User: The target is a DUF2007 domain-containing protein from Mangrovimonas.

Target sequence: MKQVTVYSAKSDVKAMAIKNLLADNDISFTEIDKRDTSYANLFGNIEISVDETDAEKAQSLIEELQFEE

Starting nanobody, numbered sequentially along the chain: QVQLQESGGGLVQTGGSLRLSCKASGRDFSLLRFAWSRQAPGKQREFVASISPSGRRTYYSGSVKGRFTVSRDNAKETVYLQMNDLKPEDSAVYYCAATTTYSDDPTDLNYDYWGRGTQVTVSS

Predicted starting complex, target first:
């Protein structure tokens, strides 16, 4: 099953908002927190990925949210 | 996997115009957010413009706002940068970049795919 990363942020708060948005729209997601391990990952982001078949819908939802902030 | 190929660079006089093109292949174009960046010799790469996957949202650096326009044509799988009123300080290698990933800073350059660049030289 192919995954598409649709959101990347440094902030737990913003990542939570995206996860809630996706869940509210019945879109399953995987979260990978690349900030929490070695020194090489100290500058990493929280990444949120969805199934390829959900990617367009997820991106449309995220686009509307980010532009209204 | 996405491949990006820039074209349209060249030599132009101050006050002139150029249109850059970025042809994308290898992934569904409609899922990609695009940016243009540029890098002059001895300088850091800087953000120029970006366009959302829908094409509805565009952002510009202050140095180019009002002079440059980013657009996209989904049927041709191509992104454009129309550059008007060019100045010598606009001389740089211009790079196209693409990603499926949204970021909370629309001007950052954390993109997954990059082209090889096209040279723009503006003479006085």
């Amino acid at each position: 099953m192919k995954q598409v990363t649709v959101y990347s942020a440094k902030s737990d708060v913003k990542a939570m908002a995206i996860k809630n948005l996706l869940a509210d729209n019945d879109i399953s997601f995987t979260e990978i927190d690349k900030r929490d391990t070695s020194y090489a990952n100290l500058f990493g982001n929280i990444e949120i990925s969805v199934d390829e078949t959900d990617a367009e819908k997820a991106q449309s939802l995220i686009e509307e949210l980010q532009f209204e902030e | 996997q996405v491949q990006l190929q820039e074209s349209g660079g060249g030599l132009v006089q101050t006050g002139g115009s150029l249109r850059l093109s970025c042809k994308a292949s290898g992934r569904d174009f409609s899922l990609l957010r695009f940016a243009w960046s540029r890098q002059a010799p001895g300088k850091q790469r800087e953000f120029v413009a970006s366009i959302s996957p829908s094409g509805r949202r565009t952002y510009y650096s202050g140095s180019v706002k009002g002079r440059f326009t980013v657009s996209r044509d989904n049927a041709k799988e191509t992104v454009y940068l129309q550059m008007n009123d060019l100045k010598p300080e606009d001389s740089a290698v211009y790079y196209c970049a693409a990603t499926t990933t949204y970021s909370d800073d629309p001007t950052d350059l954390n993109y997954d795919y990059w082209g090889r660049g096209t040279q723009v030289t503006v003479s006085s």

All structures and outcomes here are model predictions, and none has been checked by experiment.

Step 1 is G55F/S103T. The binder's Gly55 in CDR2 has no stable contact, and the backbone of Ser103 in CDR3 hydrogen-bonds to target Gln66. What happens?

Model: The modelled interface improves, and this becomes the incumbent. Thr103 keeps the backbone bond and Phe55 finds no steady partner, so the contacts do not explain the gain.

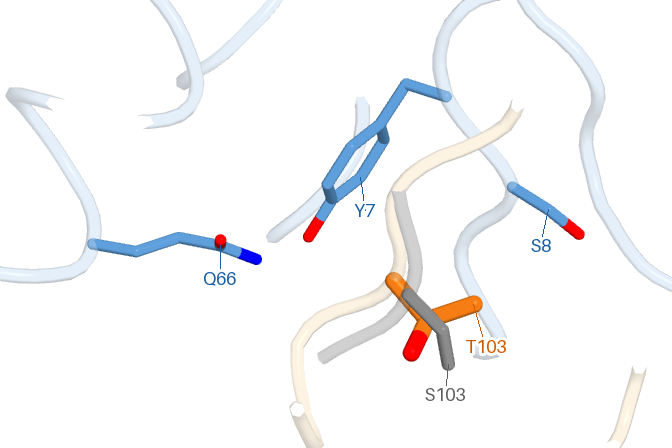
S103T near target Tyr7, Ser8 and Gln66, with the old side chain gray, the new one orange and target residues blue. The close-ups each come from a single predicted structure, whose polar contacts are dashed; some don't hold up in repeat predictions, and the text doesn't count them.

User: Step 2 is L31Y/Y102V. Leu31 in CDR1 rests against target Ala55 and Glu56. Tyr102 in CDR3 pairs its backbone with target Val6 and Ser8, lies against Gln59, Ile62 and Glu63, and hydrogen-bonds to Glu63.

Model: This is predicted to impair binding severely, with no reliable placement of the binder. Crowding at 31 or reduced packing at 102 could be responsible.

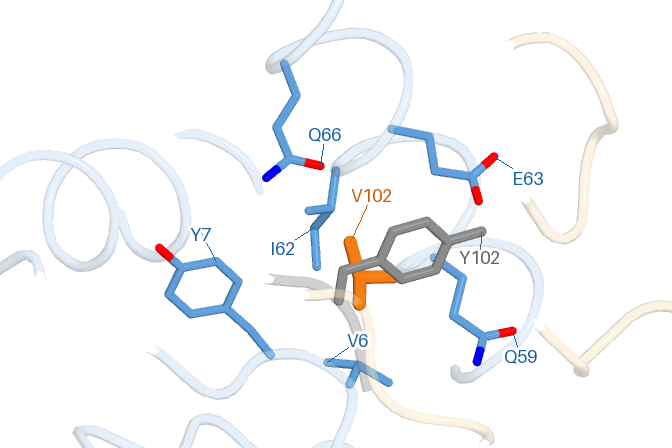
Y102V beside target Val6, Gln59, Ile62 and Glu63.

User: What about D28F/R57L/T101P? The binder's Asp28 forms a salt bridge with target Lys2, and Arg57 touches target Glu63 and Phe67. Thr101 follows the target strand from Thr5 to Ser8, bonding to Thr5's backbone.

Model: The modelled interface deteriorates sharply, leaving no dependable complex. Proline lacks an amide hydrogen and may disrupt strand pairing, though the other substitutions could contribute.

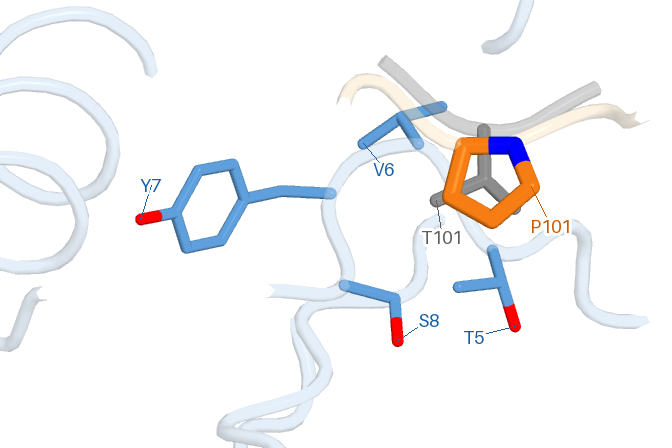
T101P along target Thr5, Val6, Tyr7 and Ser8.

User: Step 4, R57D/T101A, replaces the same arginine by target Glu63 and the same threonine along the strand.

Model: The variant is predicted to bind more weakly. Ala101 still follows the strand, bonding backbone to backbone with target Thr5, but Asp57 puts negative charge near target Glu63. That repulsion may matter, as may binder Tyr102 losing contact with target Gln59 and Glu63.

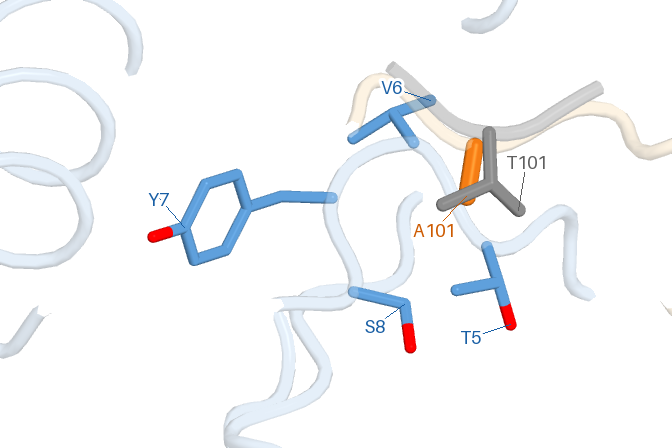
T101A beside target residues Thr5 to Ser8.

User: Step 5 is S54H/Y102V. Ser54 in CDR2 only grazes target Glu63, while Tyr102 touches both the target's strand and its helix.

Model: Predicted binding is essentially unchanged, so the incumbent stays. His54 reaches target Glu56, Gln59, Ser60 and Glu63. Val102 keeps the helix packing and the Val6 bond but loses the bonds to Ser8 and Glu63. Gains may offset losses, and valine's tolerance here casts suspicion on Tyr31 in step 2.

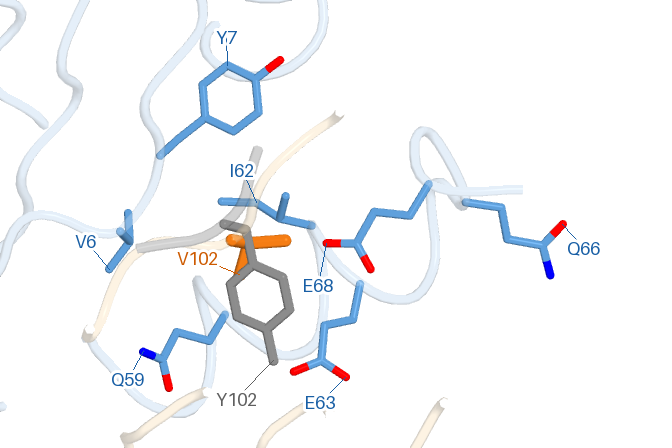
Y102V with target Val6, Tyr7, Gln59, Ile62 and Glu63.

User: And L31F/S54W? Besides touching target Ala55 and Glu56, Leu31 bonds through its backbone to Gln59; Ser54 has just its glancing contact.

Model: Here the modelled interface deteriorates. Trp54 spreads over target Glu56, Gln59, Ser60 and Glu63, while Phe31 keeps the Gln59 bond but leaves Ala55 and Glu56. Leucine may fit that patch better, and extra contacts do not guarantee a gain.

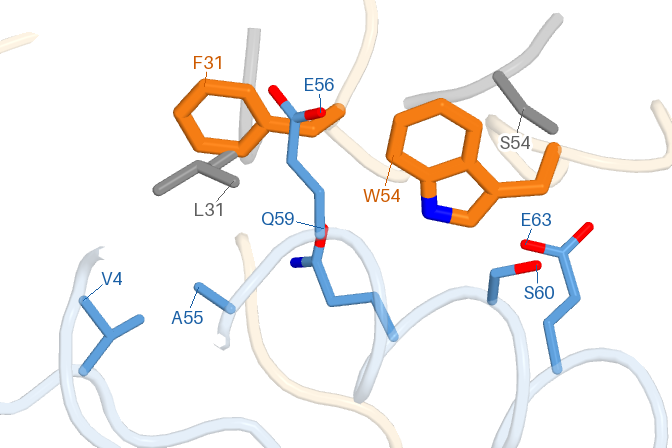
S54W and L31F near target Ala55, Glu56, Gln59, Ser60 and Glu63.

User: Step 7 is T103S/D104Q in CDR3. Thr103 has its backbone bond to target Gln66, and Asp104 sits against target Lys14.

Model: Binding is predicted to be much weaker, and no convincing arrangement emerges. The starting design accommodated Ser103, so losing the negative charge beside the lysine is the likelier cause.

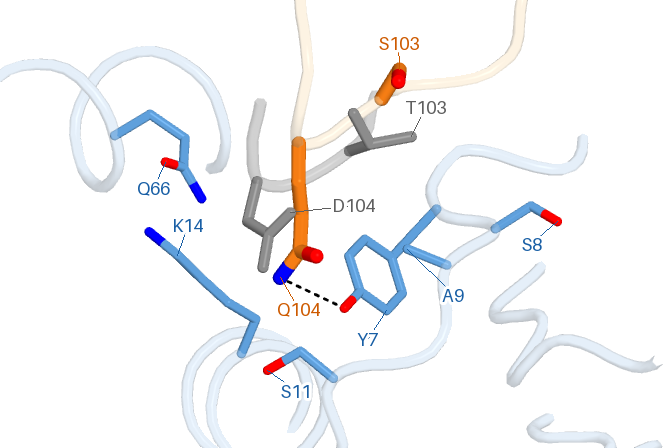
D104Q and T103S near target Tyr7, Lys14 and Gln66.

User: Step 8 is S30N/R57M. The binder's Ser30 has no lasting contact, and Arg57 lies against target Glu63 and Phe67.

Model: The pair is predicted to improve binding and is carried forward. Asn30 brushes target Glu56, and Met57 rests on Glu63. A flexible, uncharged side chain may suit 57, but these modest contacts do not explain the gain well.

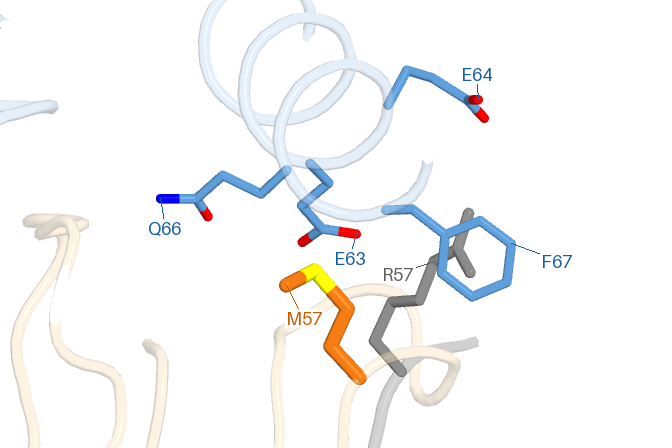
R57M near target Glu63, Glu64 and Phe67.

User: How does D28S/R56E/Y102F fare? The binder's Asp28 and Arg56 form salt bridges with target Lys2 and Glu64 respectively, and Tyr102 hydrogen-bonds to target Glu63.

Model: It is predicted to bind more tightly and becomes the incumbent, despite losing all those bonds. Ser28 has no stable partner, and binder Glu56 just skims target Glu63. Phe102 retains the backbone pairing and the packing against target Tyr7, Gln59, Ile62 and Glu63, suggesting the hydroxyl is dispensable. New hydrogen bonds from binder Asn30, Ser52 and Ser54 to target Glu56, Glu63 and Ser60 respectively may help, but no substitution can be credited alone.

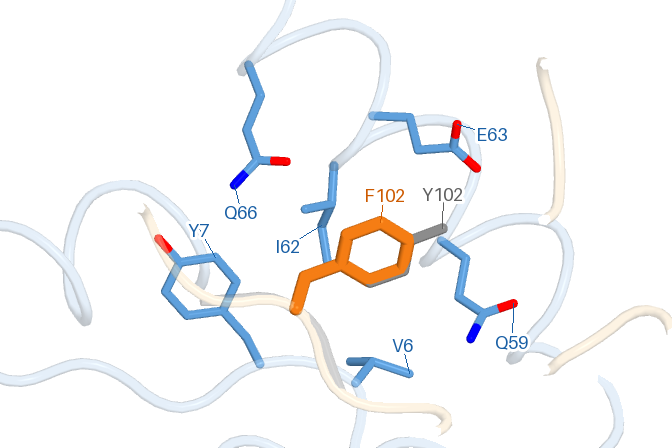
Y102F among target Tyr7, Gln59, Ile62 and Glu63.

User: Step 10 is S54Y/F55V/T103I. The binder's Ser54 now hydrogen-bonds to target Ser60 and Glu63, Phe55 covers target Ser60, Glu63 and Glu64, and Thr103 still bonds to target Gln66.

Model: The modelled interface deteriorates badly, and the binder's position becomes uncertain. Losing serine's bonds and the neighboring ring could loosen CDR2 from the helix, though Ile103 may share the blame.

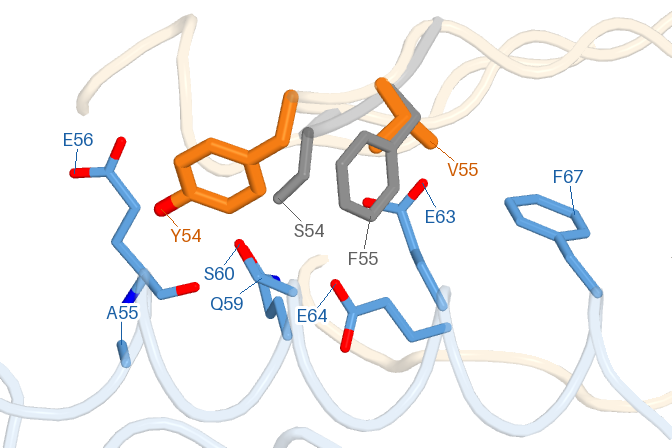
S54Y and F55V overlaid on the earlier design's complex, near target Ser60, Glu63 and Glu64.

User: What of L31Y/D104S? The binder's Leu31 remains against target Ala55 and Glu56, while Asp104 touches target Lys14 and bonds through its backbone to Tyr7.

Model: A large loss of binding is predicted, without a trustworthy complex. This repeats two earlier suspects, a ring at 31 and loss of the acid at 104, and cannot separate them.

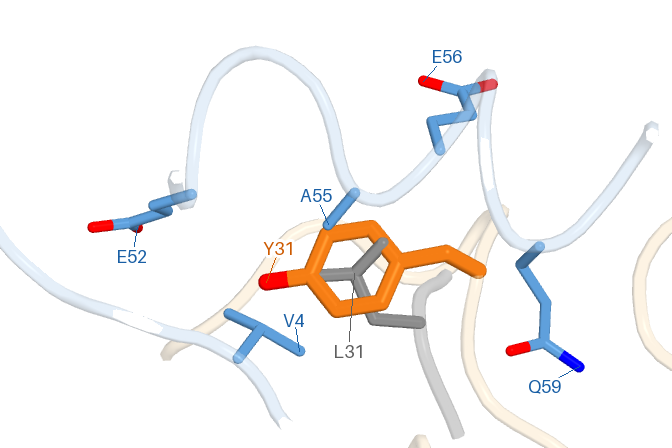
L31Y near target Ala55, Glu56 and Gln59.

User: Step 12, F55G/T103S, restores the starting residues where Phe55 covers the target helix and Thr103 bonds to target Gln66.

Model: The reversal is predicted to impair binding. Ser103 keeps its bond, but Gly55 hardly reaches target Glu63, and binder Ser54 loses target Ser60. The ring plausibly supplies packing and steadies its neighbor, although both positions change together again.

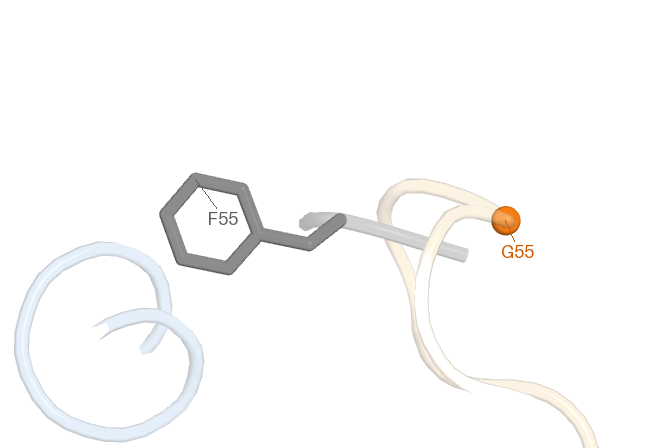
F55G, with the old binder overlaid on the new complex and no target residue close enough to draw.

User: Step 13 is N30Y/F102E. The binder's Asn30 hydrogen-bonds to target Glu56, and Phe102 nestles between target Tyr7 and the helix around Ile62.

Model: Predicted binding weakens drastically, and no credible complex forms. Glu102 would bring charge into a partly hydrophobic site beside target Glu63, and Tyr30 may forfeit asparagine's bond.

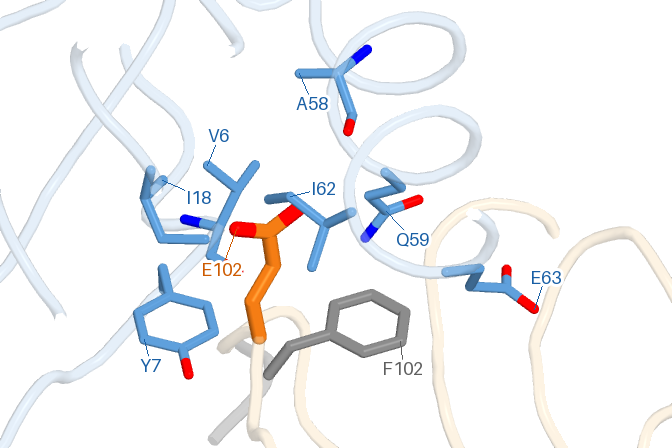
F102E overlaid on the earlier design's complex, near target Tyr7, Ile62 and Glu63.

User: And P53N/D104K? Pro53 in CDR2 leans on target Glu63, and Asp104 adjoins target Lys14.

Model: The design is predicted to bind far more weakly. Asn53 hydrogen-bonds to target Gln59, and Lys104 forms a salt bridge with target Glu69 but sits close to the positive Lys14. Repulsion there fits the other losses at 104, though removing proline may also unsettle CDR2.

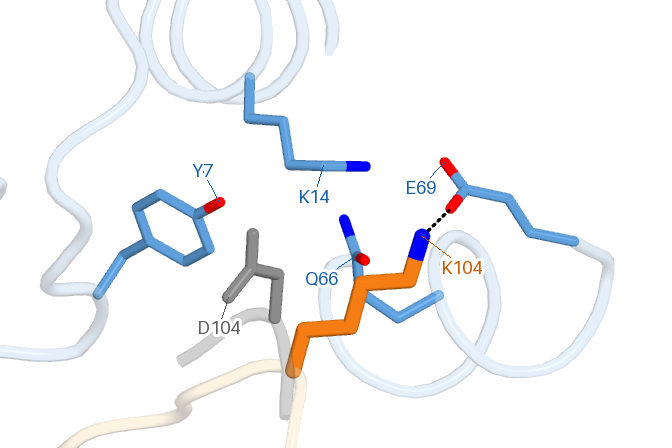
D104K near target Lys14 and Glu69.

User: Step 15 is L31I/F102W. The binder's Leu31 contacts target Ala55, Glu56 and Gln59; Phe102 contacts the target strand plus Gln59, Ile62 and Glu63.

Model: The modelled interface deteriorates substantially. Ile31 keeps leucine's contacts, while Trp102 retains the strand pairing, hydrogen-bonds to target Gln59 and extends to Gln66 and Phe67. Binder Ser54 loses its bond to target Ser60, and Phe55 its packing there. The larger ring may shift the binder, but isoleucine's branching could also matter.

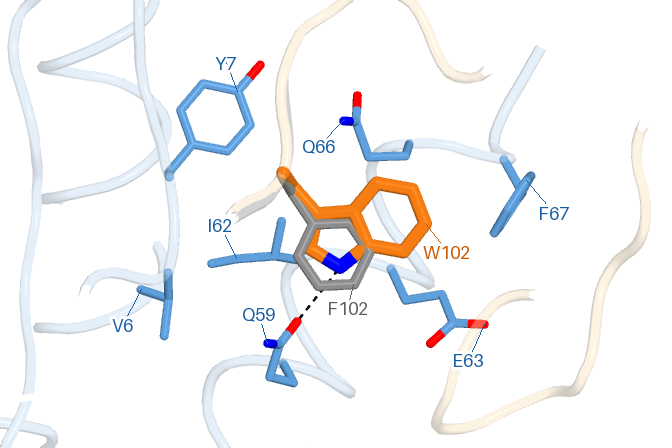
F102W among target Tyr7, Gln59, Ile62, Gln66 and Phe67.

User: Step 16 is S54G/T103Q. The binder's Ser54 bonds to target Ser60 and Glu63, and Thr103's backbone to target Gln66.

Model: Weaker binding is predicted. Gln103 preserves the backbone bond, but Gly54 scarcely meets target Glu63. Binder Phe55 also loses target Ser60, and Phe102 loses target Tyr7. The missing serine hydroxyl is a plausible contributor.

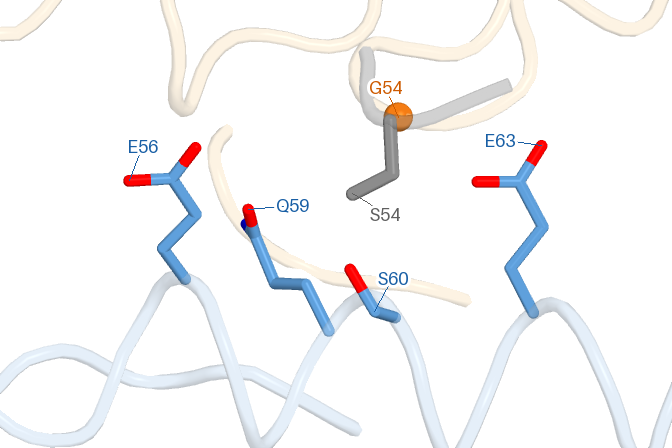
S54G near target Ser60 and Glu63.

User: Which design is best overall, and what does this target want?

Model: The incumbent from step 9, carrying D28S/S30N/G55F/R56E/R57M/Y102F/S103T, is predicted to bind far more tightly than the start, with a confidently modelled interface.

Its sequence: QVQLQESGGGLVQTGGSLRLSCKASGRSFNLLRFAWSRQAPGKQREFVASISPSFEMTYYSGSVKGRFTVSRDNAKETVYLQMNDLKPEDSAVYYCAATTTFTDDPTDLNYDYWGRGTQVTVSS

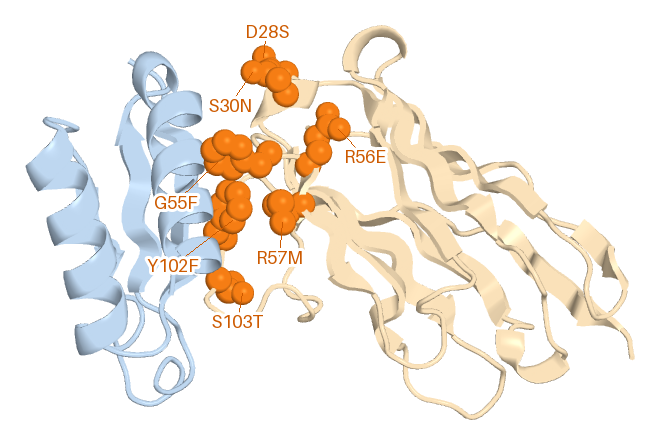
The whole final complex, with the target pale blue, the binder pale orange and side chains that differ from the start as orange spheres.

Because substitutions come in groups, preferences at single positions are inferences. The predictions favor a CDR3 that follows the target's strand from Val4 to Ser8, with threonines at 100 and 101 and a backbone bond from Thr103 to target Gln66. Position 102 suits a hydrophobic side chain, with phenylalanine in the best design, against target Tyr7 and Ile62. Position 104 favors aspartate beside target Lys14.

Along the target's helix, the predictions favor binder Leu31 against Ala55 and Glu56, with Asn30 bonding nearby. In CDR2, Ser52 and Ser54 supply hydrogen bonds around target Glu63, Pro53 and Phe55 provide packing, and Met57 meets target Phe67. The salt bridges to target Lys2 and Glu64 appear expendable.

The predictions argue against rings or isoleucine at binder position 31, glycine, tyrosine or tryptophan at 54, a small residue at 55, aspartate at 57, proline at 101, glutamate or tryptophan at 102, and loss of the negative charge at 104.